The binder covers a patch of a MarR family transcriptional regulator from Streptomycetaceae: a loop rich in charged residues, the strands beside it, and the end of a helix. The binder is an antibody Fv, with each chain numbered sequentially. All structures and all shifts in binding described here are computed predictions, unconfirmed by experiment.

Target: MLIQASACFGMLYRLDLTKAAMELLSALIERQEPGGEVNASQAELGARVRLSRNSAKTAMSLLESRNLVLRPKDRKYRTYYLHPYVASYASQEDLEEAIEDAAERIEAGELPDITAPVYETAPPKRQSQPLRAVRAAG

Starting Fv: VH: QVQLVQSGAEVKKPGASVKVSCKASGYTFKDYSIHWVRQAPGQGLEWMGYINLKDGDTKYNEKFRGKATMTSDTSASTAYMELSSLRSDDTAVYYCARDMFTKPDFLYWGQGTTVTVSS VL: DIVMTQSPSTLSASVGDRVTITCKASQDISNELAWYQQKPGKAPKLLISDATKLMSGVPSRFSGSGSGTEFTLTISSLQPDDFATYFCQQTKSLPLTFGQGTKLEIK

In silico complex, binder last:
């Protein structure tokens, strides 16, 4: 049984995700190997949640624009990664190591942080409070 | 802190082989790819290929296919590159580098290993 | 293979100068270009990712611009520490390829 950082999931409202994107995220979480690697095609994942090919493409693009889903260019073409903050882990120790490592990599600029949308009329707080602060509550 | 430490300089005769090591620390070794880049004396940088340390997948620049063999030892947190049938034009500094998670940009580099091939 | 061509090959400049190095790709690489600095006997250091994004710890006098096929690295006020060789690298497709380098020398 895999475990997740519940505080990170509690902040998903800030990301302005569509219903289709939330459903696709759920399929990714279901299909992942421990640590967030998902070896499945977009078509397979979209079919799992009954999205058309175009809707699955749009939903995946939205998840990528928020950095909830990462696609390393040097990996297999069917490989998606859940951001470490929303991935699942085999143990509390693995989760804590992954969150700490992710925070270090984000600070170094090598791993993007989860990104909330910017709105001209939105309060600056949504933009100025990175989701990695949430990991301390978990 | 992420650190890549390479094995020391090598002097070889033509026809020999050499195996360069790159020991990684400060991160989960198997979650990233290790790339190899060579730099001949006074020359620019050439990408040679990578090994994906989670699944062992390799990609080679076609120029180095058959010349270079990339392997890894996850328990030792070490990547290796073996060069076979050395010639004098294989004389170069060989770097290992780690990509970023989402991009093949090289934020972290080893110190380089000088391989000299002379008769 | 995507060929990366840098100009100039050598640039002589004085401390305080504004310098510009150009990198041209043989095909459209969008913003998928990195800039590196290399000093003698040292590994390259990543300065800029995705054409314009300055890496953590890199001085703000460095900047990158461009997209598509033409890219520029600018140093707004040259410092003694900046005399080095600079490389661009396309990150769009395999094989990854570098420009031939620009040596920035003290005048």
């Amino acid at each position: 049984m895999l475990i997740q950082a519940s505080a990170c999931f509690g902040m998903l409202y800030r990301l302005d995700l569509t219903k289709a994107a939330m459903e696709l995220l759920s399929a990714l979480i279901e299909r992942q190997e421990p640590g967030g690697e998902v070896n499945a095609s977009q078509a397979e994942l979209g079919a799992r949640v009954r999205l058309s090919r175009n809707s699955a493409k749009t939903a995946m693009s939205l998840l990528e624009s928020r950095n909830l889903v990462l696609r390393p260019k040097d990996r297999k073409y069917r490989t998606y990664y859940l951001h470490p903050y929303v991935a699942s882990y085999a143990s509390q120790e693995d989760l804590e190591e992954a969150i700490e490592d992710a925070a270090e990599r984000i600070e170094a600029g090598e791993l993007p942080d989860i990104t909330a949308p910017v709105y001209e009329t939105a309060p600056p707080k949504r933009q100025s409070q990175p989701l990695r602060a949430v990991r301390a509550a978990g | 802190q992420v650190q890549l430490v390479q094995s020391g300089a090598e002097v070889k005769k033509p026809g020999a082989s050499v195996k360069v090591s790159c020991k990684a620390s400060g991160y989960t070794f198997k979650d990233y790819s290790i790339h190899w880049v060579r730099q001949a004396p006074g020359q620019g940088l050439e990408w040679m290929g990578y090994i994906n340390l989670k699944d062992g997948d390799t990609k080679y620049n076609e120029k180095f296919r058959g010349k270079a063999t990339m392997t890894s030892d996850t328990s030792a947190s070490t990547a290796y590159m073996e060069l076979s049938s050395l010639r004098s034009d294989d004389t170069a500094v060989y770097y290992c580098a780690r990509d970023m998670f989402t991009k093949p940009d090289f934020l972290y580099w080893g110190q380089g290993t000088t391989v000299t091939v002379s008769s | 293979d995507i060929v990366m061509t840098q100009s100039p090959s050598t640039l002589s400049a004085s401390v305080g100068d504004r310098v510009t190095i150009t990198c041209k790709a043989s095909q459209d690489i969008s913003n998928e270009l990195a800039w590196y600095q290399q000093k003698p006997g040292k590994a390259p250091k990543l300065l800029i990712s995705d054409a314009t994004k300055l890496m953590s710890g890199v001085p703000s006098r460095f900047s990158g611009s461009g997209s598509g096929t033409e890219f520029t690295l600018t140093i707004s006020s040259l410092q003694p520490d900046d005399f080095a060789t600079y490389f661009c690298q396309q990150t769009k497709s395999l094989p990854l390829t570098f420009g031939q380098g620009t040596k920035l020398e003290i005048k």

Each design alters the working design, meaning the best one so far.

What does light S56G, in CDR-L2, do to the starting Fv?

Result: Predicted affinity is higher, and this becomes the working design. Serine rests against target A108, whereas glycine forms a backbone-to-backbone hydrogen bond with it. Glycine's flexibility may let the main chain approach this helix end. The pose also shifts: heavy F101 gains a backbone hydrogen bond with target K73 and heavy L107 meets target E110, while heavy D31 loses its backbone bond to target R75.

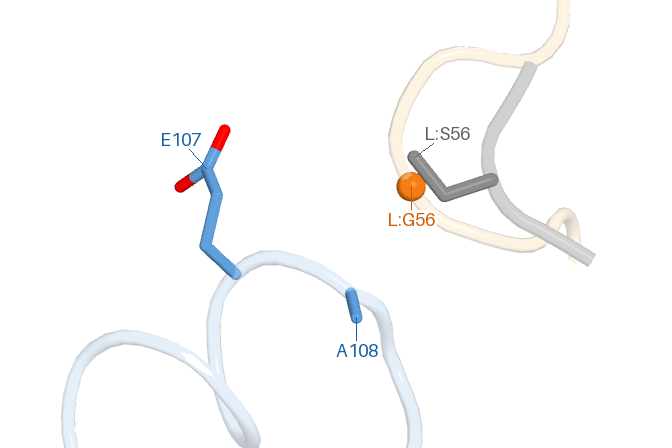
Light S56G beside target E107 and A108, with the old side chain in gray, the new in orange and the target in blue. Only one of the repeated predictions is pictured each time, with dashes for its possible hydrogen bonds; the text follows the consensus of the predictions, so the two can differ.

How do heavy F29V in CDR-H1 and heavy L107F in CDR-H3 fare together?

Result: The pair underperforms in silico and is dropped. Heavy F29 lies against target Y81, a contact the shorter valine does not hold, and heavy 107 trades target E110 for A108. The pose shifts, costing heavy F101 its backbone bond with target K73. Either change could be responsible.

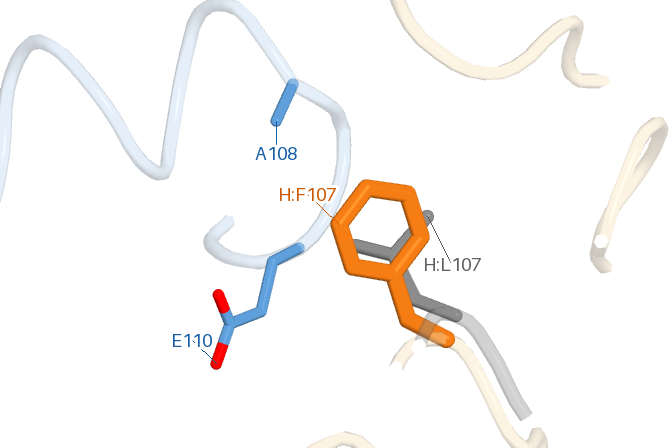
Heavy L107F with target A108 and E110.

What follows from heavy N52D in CDR-H2 with heavy F101G in CDR-H3?

Result: Predicted affinity is far lower, so the working design stands. Beforehand, heavy N52 only grazes target D74 and R75, while heavy F101 nestles against target L70, P72 and Y81. The new design cannot be placed reliably. Stripping the ring from that hydrophobic patch is a plausible cause, but so is adding an acid near target D74.

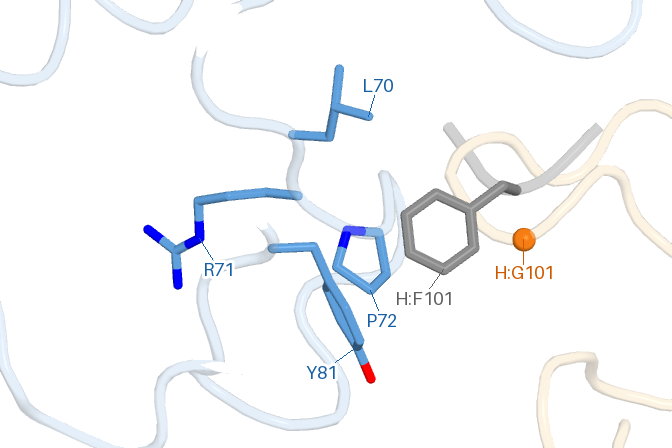
Heavy F101G with target L70, R71, P72 and Y81.

What about heavy Y32M in CDR-H1 with heavy P104Y in CDR-H3?

Result: This design outperforms the working design in silico and replaces it. Methionine gives up tyrosine's hydrogen bonds to target R105 and E110 and finds no stable partner. In a shifted pose, heavy Y104 lies against target K73 and D74, where proline reaches only K73. The broader surface may help, though the two changes are not separated.

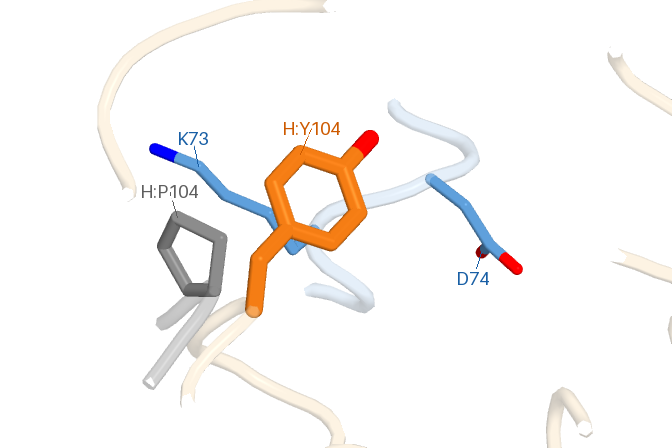
Heavy P104Y with target K73 and D74.

How does a positive charge at that position, heavy Y104K, compare?

Result: Predicted affinity is lower, and tyrosine stays. Lysine still touches target K73 and forms a salt bridge with target D74, but heavy S33 and Y50 lose contacts with that aspartate, and heavy D31 loses a salt bridge to target R75. The new ion pair apparently does not repay these losses.

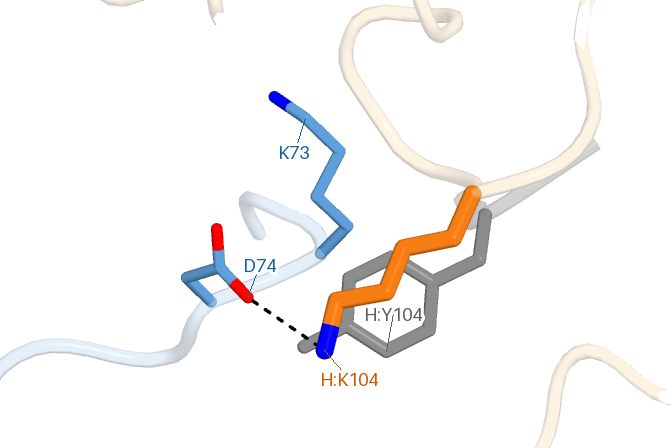
Heavy Y104K with target K73 and D74.

What happens when CDR-H1 takes heavy T28N and D31N?

Result: Predicted affinity is about the same, and neither is kept. Heavy 28 leaves target E97 and just brushes target D101. Heavy N31 keeps aspartate's contacts with target Y81, but sheds both a salt bridge to target R75 and a repulsion from target E37. Those effects may cancel.

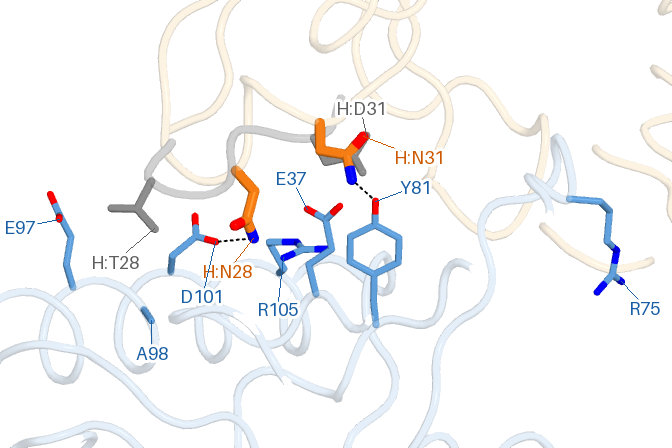
Heavy D31N and T28N with target E37, R75, Y81, E97 and D101.

What comes of shortening two side chains, with heavy L53A in CDR-H2 and light I29V in CDR-L1?

Result: The pair outperforms in silico, and both are carried forward. Neither position contacts the target consistently, before or after, so direct contacts do not explain the gain. Elsewhere, heavy Y50 gains a hydrogen bond to target D74 and heavy N52 engages target Y77, while some CDR-H1 contacts disappear. The loops may simply settle differently.

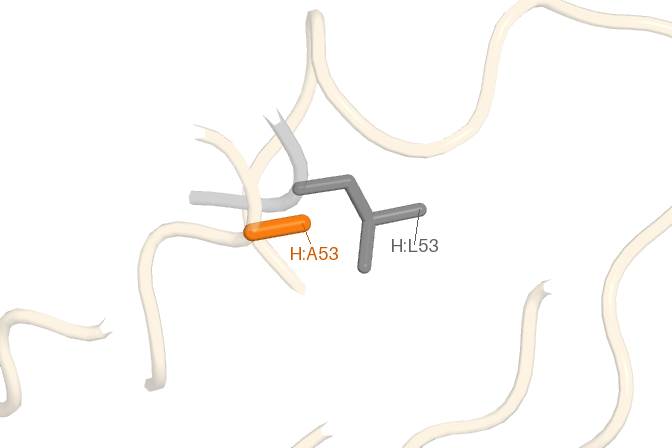
Heavy L53A, with no target residue near enough to draw.

Within CDR-H3, what is the effect of heavy T102E plus Y104Q?

Result: Predicted affinity is lower, and both are discarded. Where threonine only skims the target loop, glutamate presses on target L70 and hydrogen bonds to the backbone of target R71. Glutamine, like tyrosine, touches target K73. However, heavy N52 loses its hold on target Y77, and that loss or the missing ring may outweigh the added contacts.

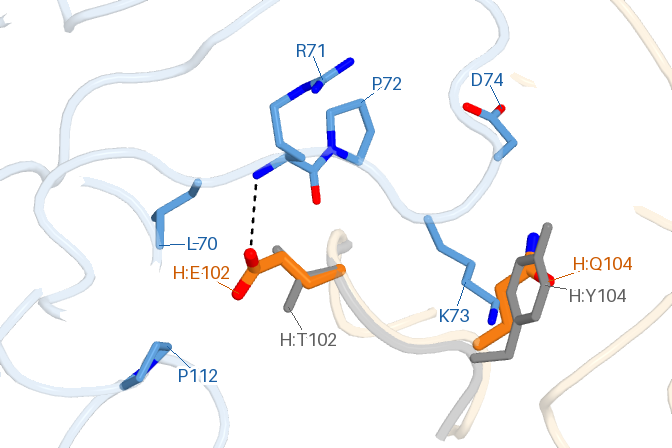
Heavy T102E and Y104Q with target L70 through D74 and P112.

What if heavy R98N in CDR-H3 accompanies light E32N in CDR-L1?

Result: The design underperforms by a wide margin in silico and is set aside. In the working design, heavy R98 forms a salt bridge with target E110, as does light E32 with target K73. With both neutralized, no dependable pose emerges. At least one of these charges probably matters.

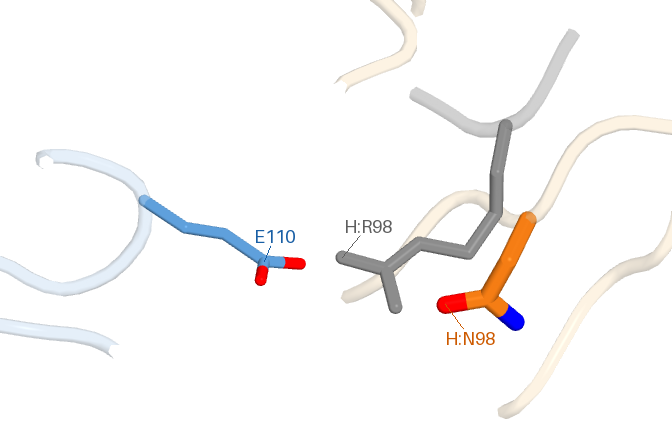
Heavy R98N with target E110.

How does heavy F101L, an aliphatic side chain for an aromatic one, perform?

Result: It runs about level in silico, and phenylalanine remains. Leucine preserves the packing against target P72 and Y81 and the backbone bond with target K73, suggesting that a ring is not essential. Contacts gained in CDR-H1 accompany losses in CDR-H2.

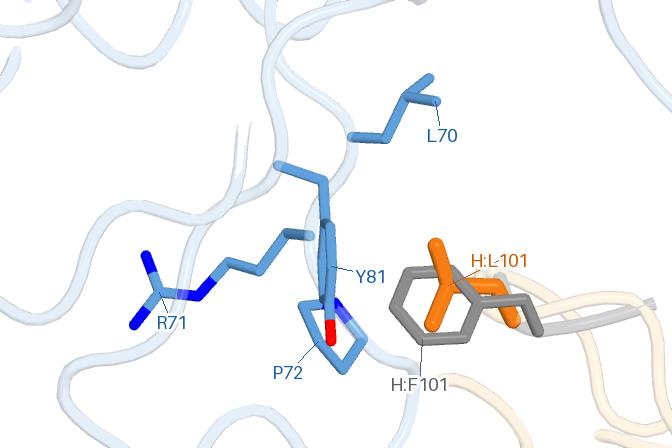
Heavy F101L with target L70, R71, P72 and Y81.

Where do heavy D55G in CDR-H2 and heavy L107E in CDR-H3 lead?

Result: Predicted affinity is much lower, so neither is adopted. Heavy D55 ordinarily lies against target Y77 and hydrogen bonds to it, while heavy L107 leans on target E110. The new pose is too uncertain to read. Glycine removes a bonding side chain and glutamate could repel target E110, and either might account for the drop.

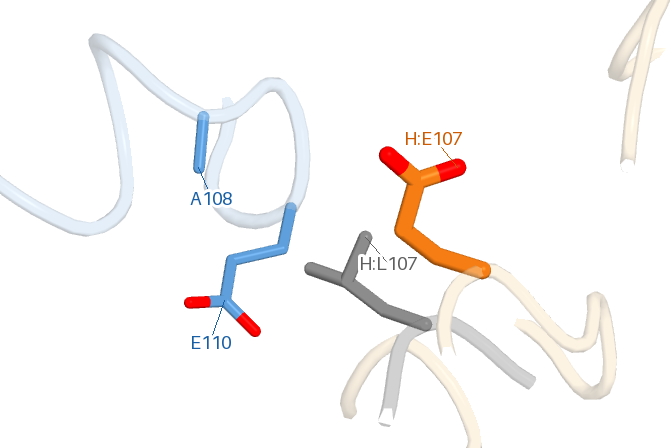
Heavy L107E with target A108 and E110.

What happens on restoring two starting residues, through heavy M32Y and light G56S?

Result: This underperforms in silico, leaving the working design intact. Tyrosine hydrogen bonds to target R105, where methionine only grazes target E110. Serine touches target A108 but lacks glycine's backbone bond, and heavy L107 parts from target E110. This agrees with the earlier gain from light S56G alone, although heavy 32 may contribute.

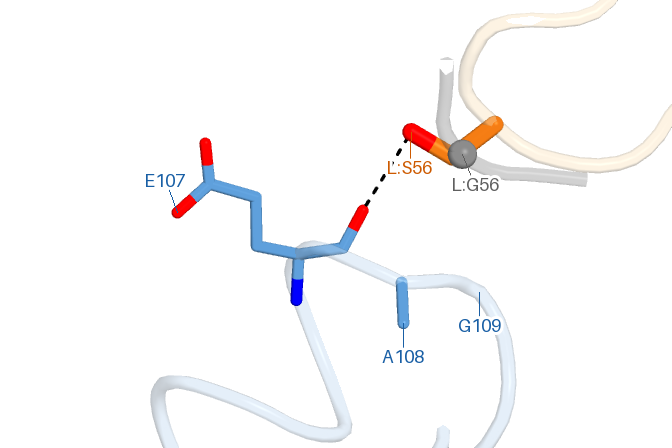
Light G56S with target E107, A108 and G109.

What does the flexible side chain of heavy F101M bring?

Result: Predicted affinity is essentially unchanged, and the change is not retained. Methionine keeps the contacts with target P72 and Y81 and the backbone bond with target K73. Like leucine, it seems to supply enough hydrophobic bulk.

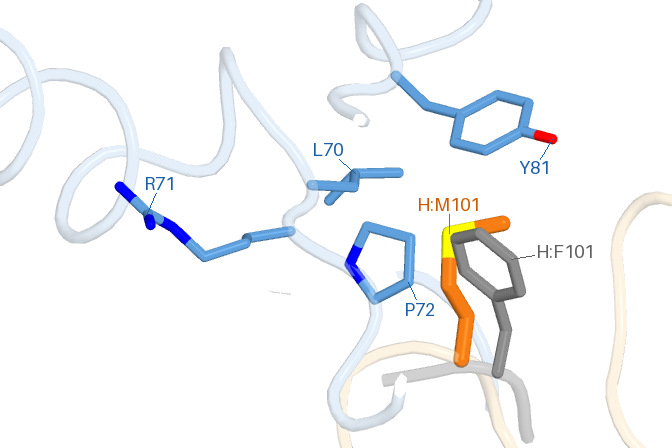
Heavy F101M with target L70, R71, P72 and Y81.

And heavy F101V combined with heavy Y104K?

Result: The combination underperforms heavily in silico and is dropped. Valine keeps the backbone bond and target Y81, but touches target L70 instead of P72. Lysine stays against target K73, this time without a salt bridge to target D74. Heavy Y104K alone lowers predicted affinity in an earlier design, so valine's share is uncertain.

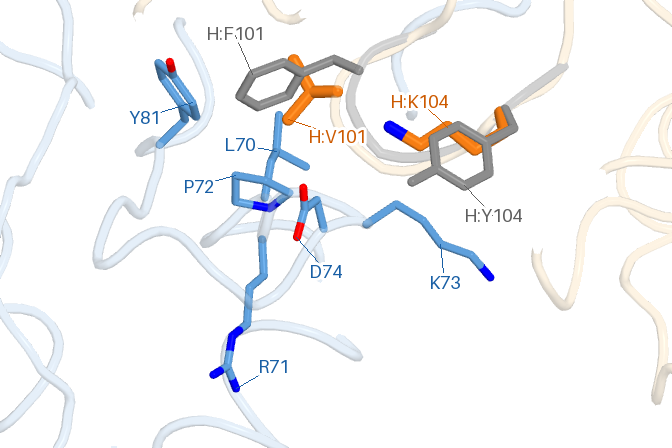
Heavy F101V and Y104K with target L70 through D74 and Y81.

In CDR-L3, what does light K92R do?

Result: The two designs are comparable in silico, and lysine stays. Either side chain makes only glancing contact with target K73, which suggests a peripheral position. Heavy T102 gains packing against target L70, without evident benefit.

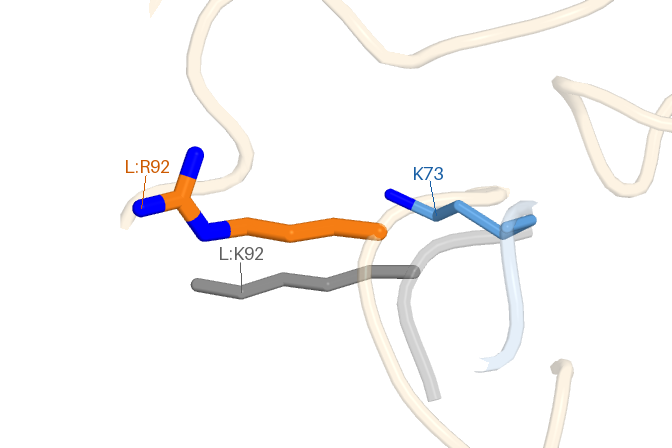
Light K92R with target K73.

How does heavy M32Y fare when paired with heavy Y104P?

Result: Predicted affinity is far lower, and neither is kept. Heavy Y32 only brushes target R105 and E110, hardly more than methionine does, and proline still meets target K73. Farther off, heavy Y50 loses its hydrogen bond to target D74 and heavy N52 lets go of target Y77, hinting at an indirect effect. The reversal supports heavy M32 and Y104 as a pair.

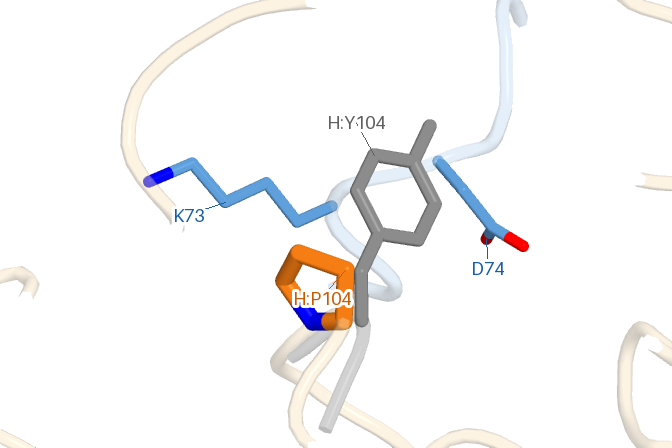
Heavy Y104P with target K73 and D74.

The best design overall carries heavy Y32M, L53A and P104Y with light I29V and S56G. Its predicted affinity is far higher than that of the starting Fv, and its interface is modelled with confidence.

Final Fv: VH: QVQLVQSGAEVKKPGASVKVSCKASGYTFKDMSIHWVRQAPGQGLEWMGYINAKDGDTKYNEKFRGKATMTSDTSASTAYMELSSLRSDDTAVYYCARDMFTKYDFLYWGQGTTVTVSS VL: DIVMTQSPSTLSASVGDRVTITCKASQDVSNELAWYQQKPGKAPKLLISDATKLMGGVPSRFSGSGSGTEFTLTISSLQPDDFATYFCQQTKSLPLTFGQGTKLEIK

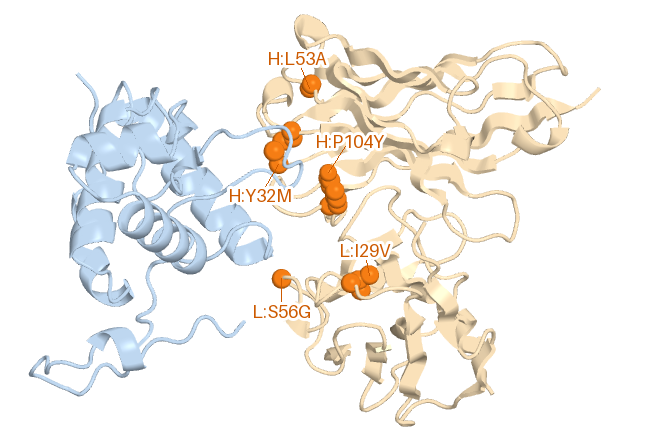
The final complex, with the target in pale blue, the binder in pale orange and side chains that differ from the start as orange spheres.

The predictions favor a binder that holds both the target's charged loop and its helix end. At the loop, heavy 101 suits a sizeable hydrophobic side chain (phenylalanine, leucine or methionine) against target P72 and Y81, with its backbone bonded to target K73. That lysine is also met by tyrosine at heavy 104 and an acid at light 32. CDR-H2 supplies polar partners: heavy Y50 and K59 for target D74, heavy N52 and D55 for target Y77, heavy K54 for target E37, and heavy D57 for target K76.

At the helix end, the predictions favor glycine at light 56 for the backbone of target A108, with heavy R98, M100 and L107 around target E110. Heavy M32, heavy A53 and light V29 belong to favorable pairs, though their individual roles are unresolved.

The predictions argue against lysine at heavy 104 and serine at light 56. On the weaker evidence of paired changes, they also discourage glycine or valine at heavy 101, proline or glutamine at heavy 104, glycine at heavy 55, glutamate or phenylalanine at heavy 107, and neutralizing heavy R98 and light E32 together.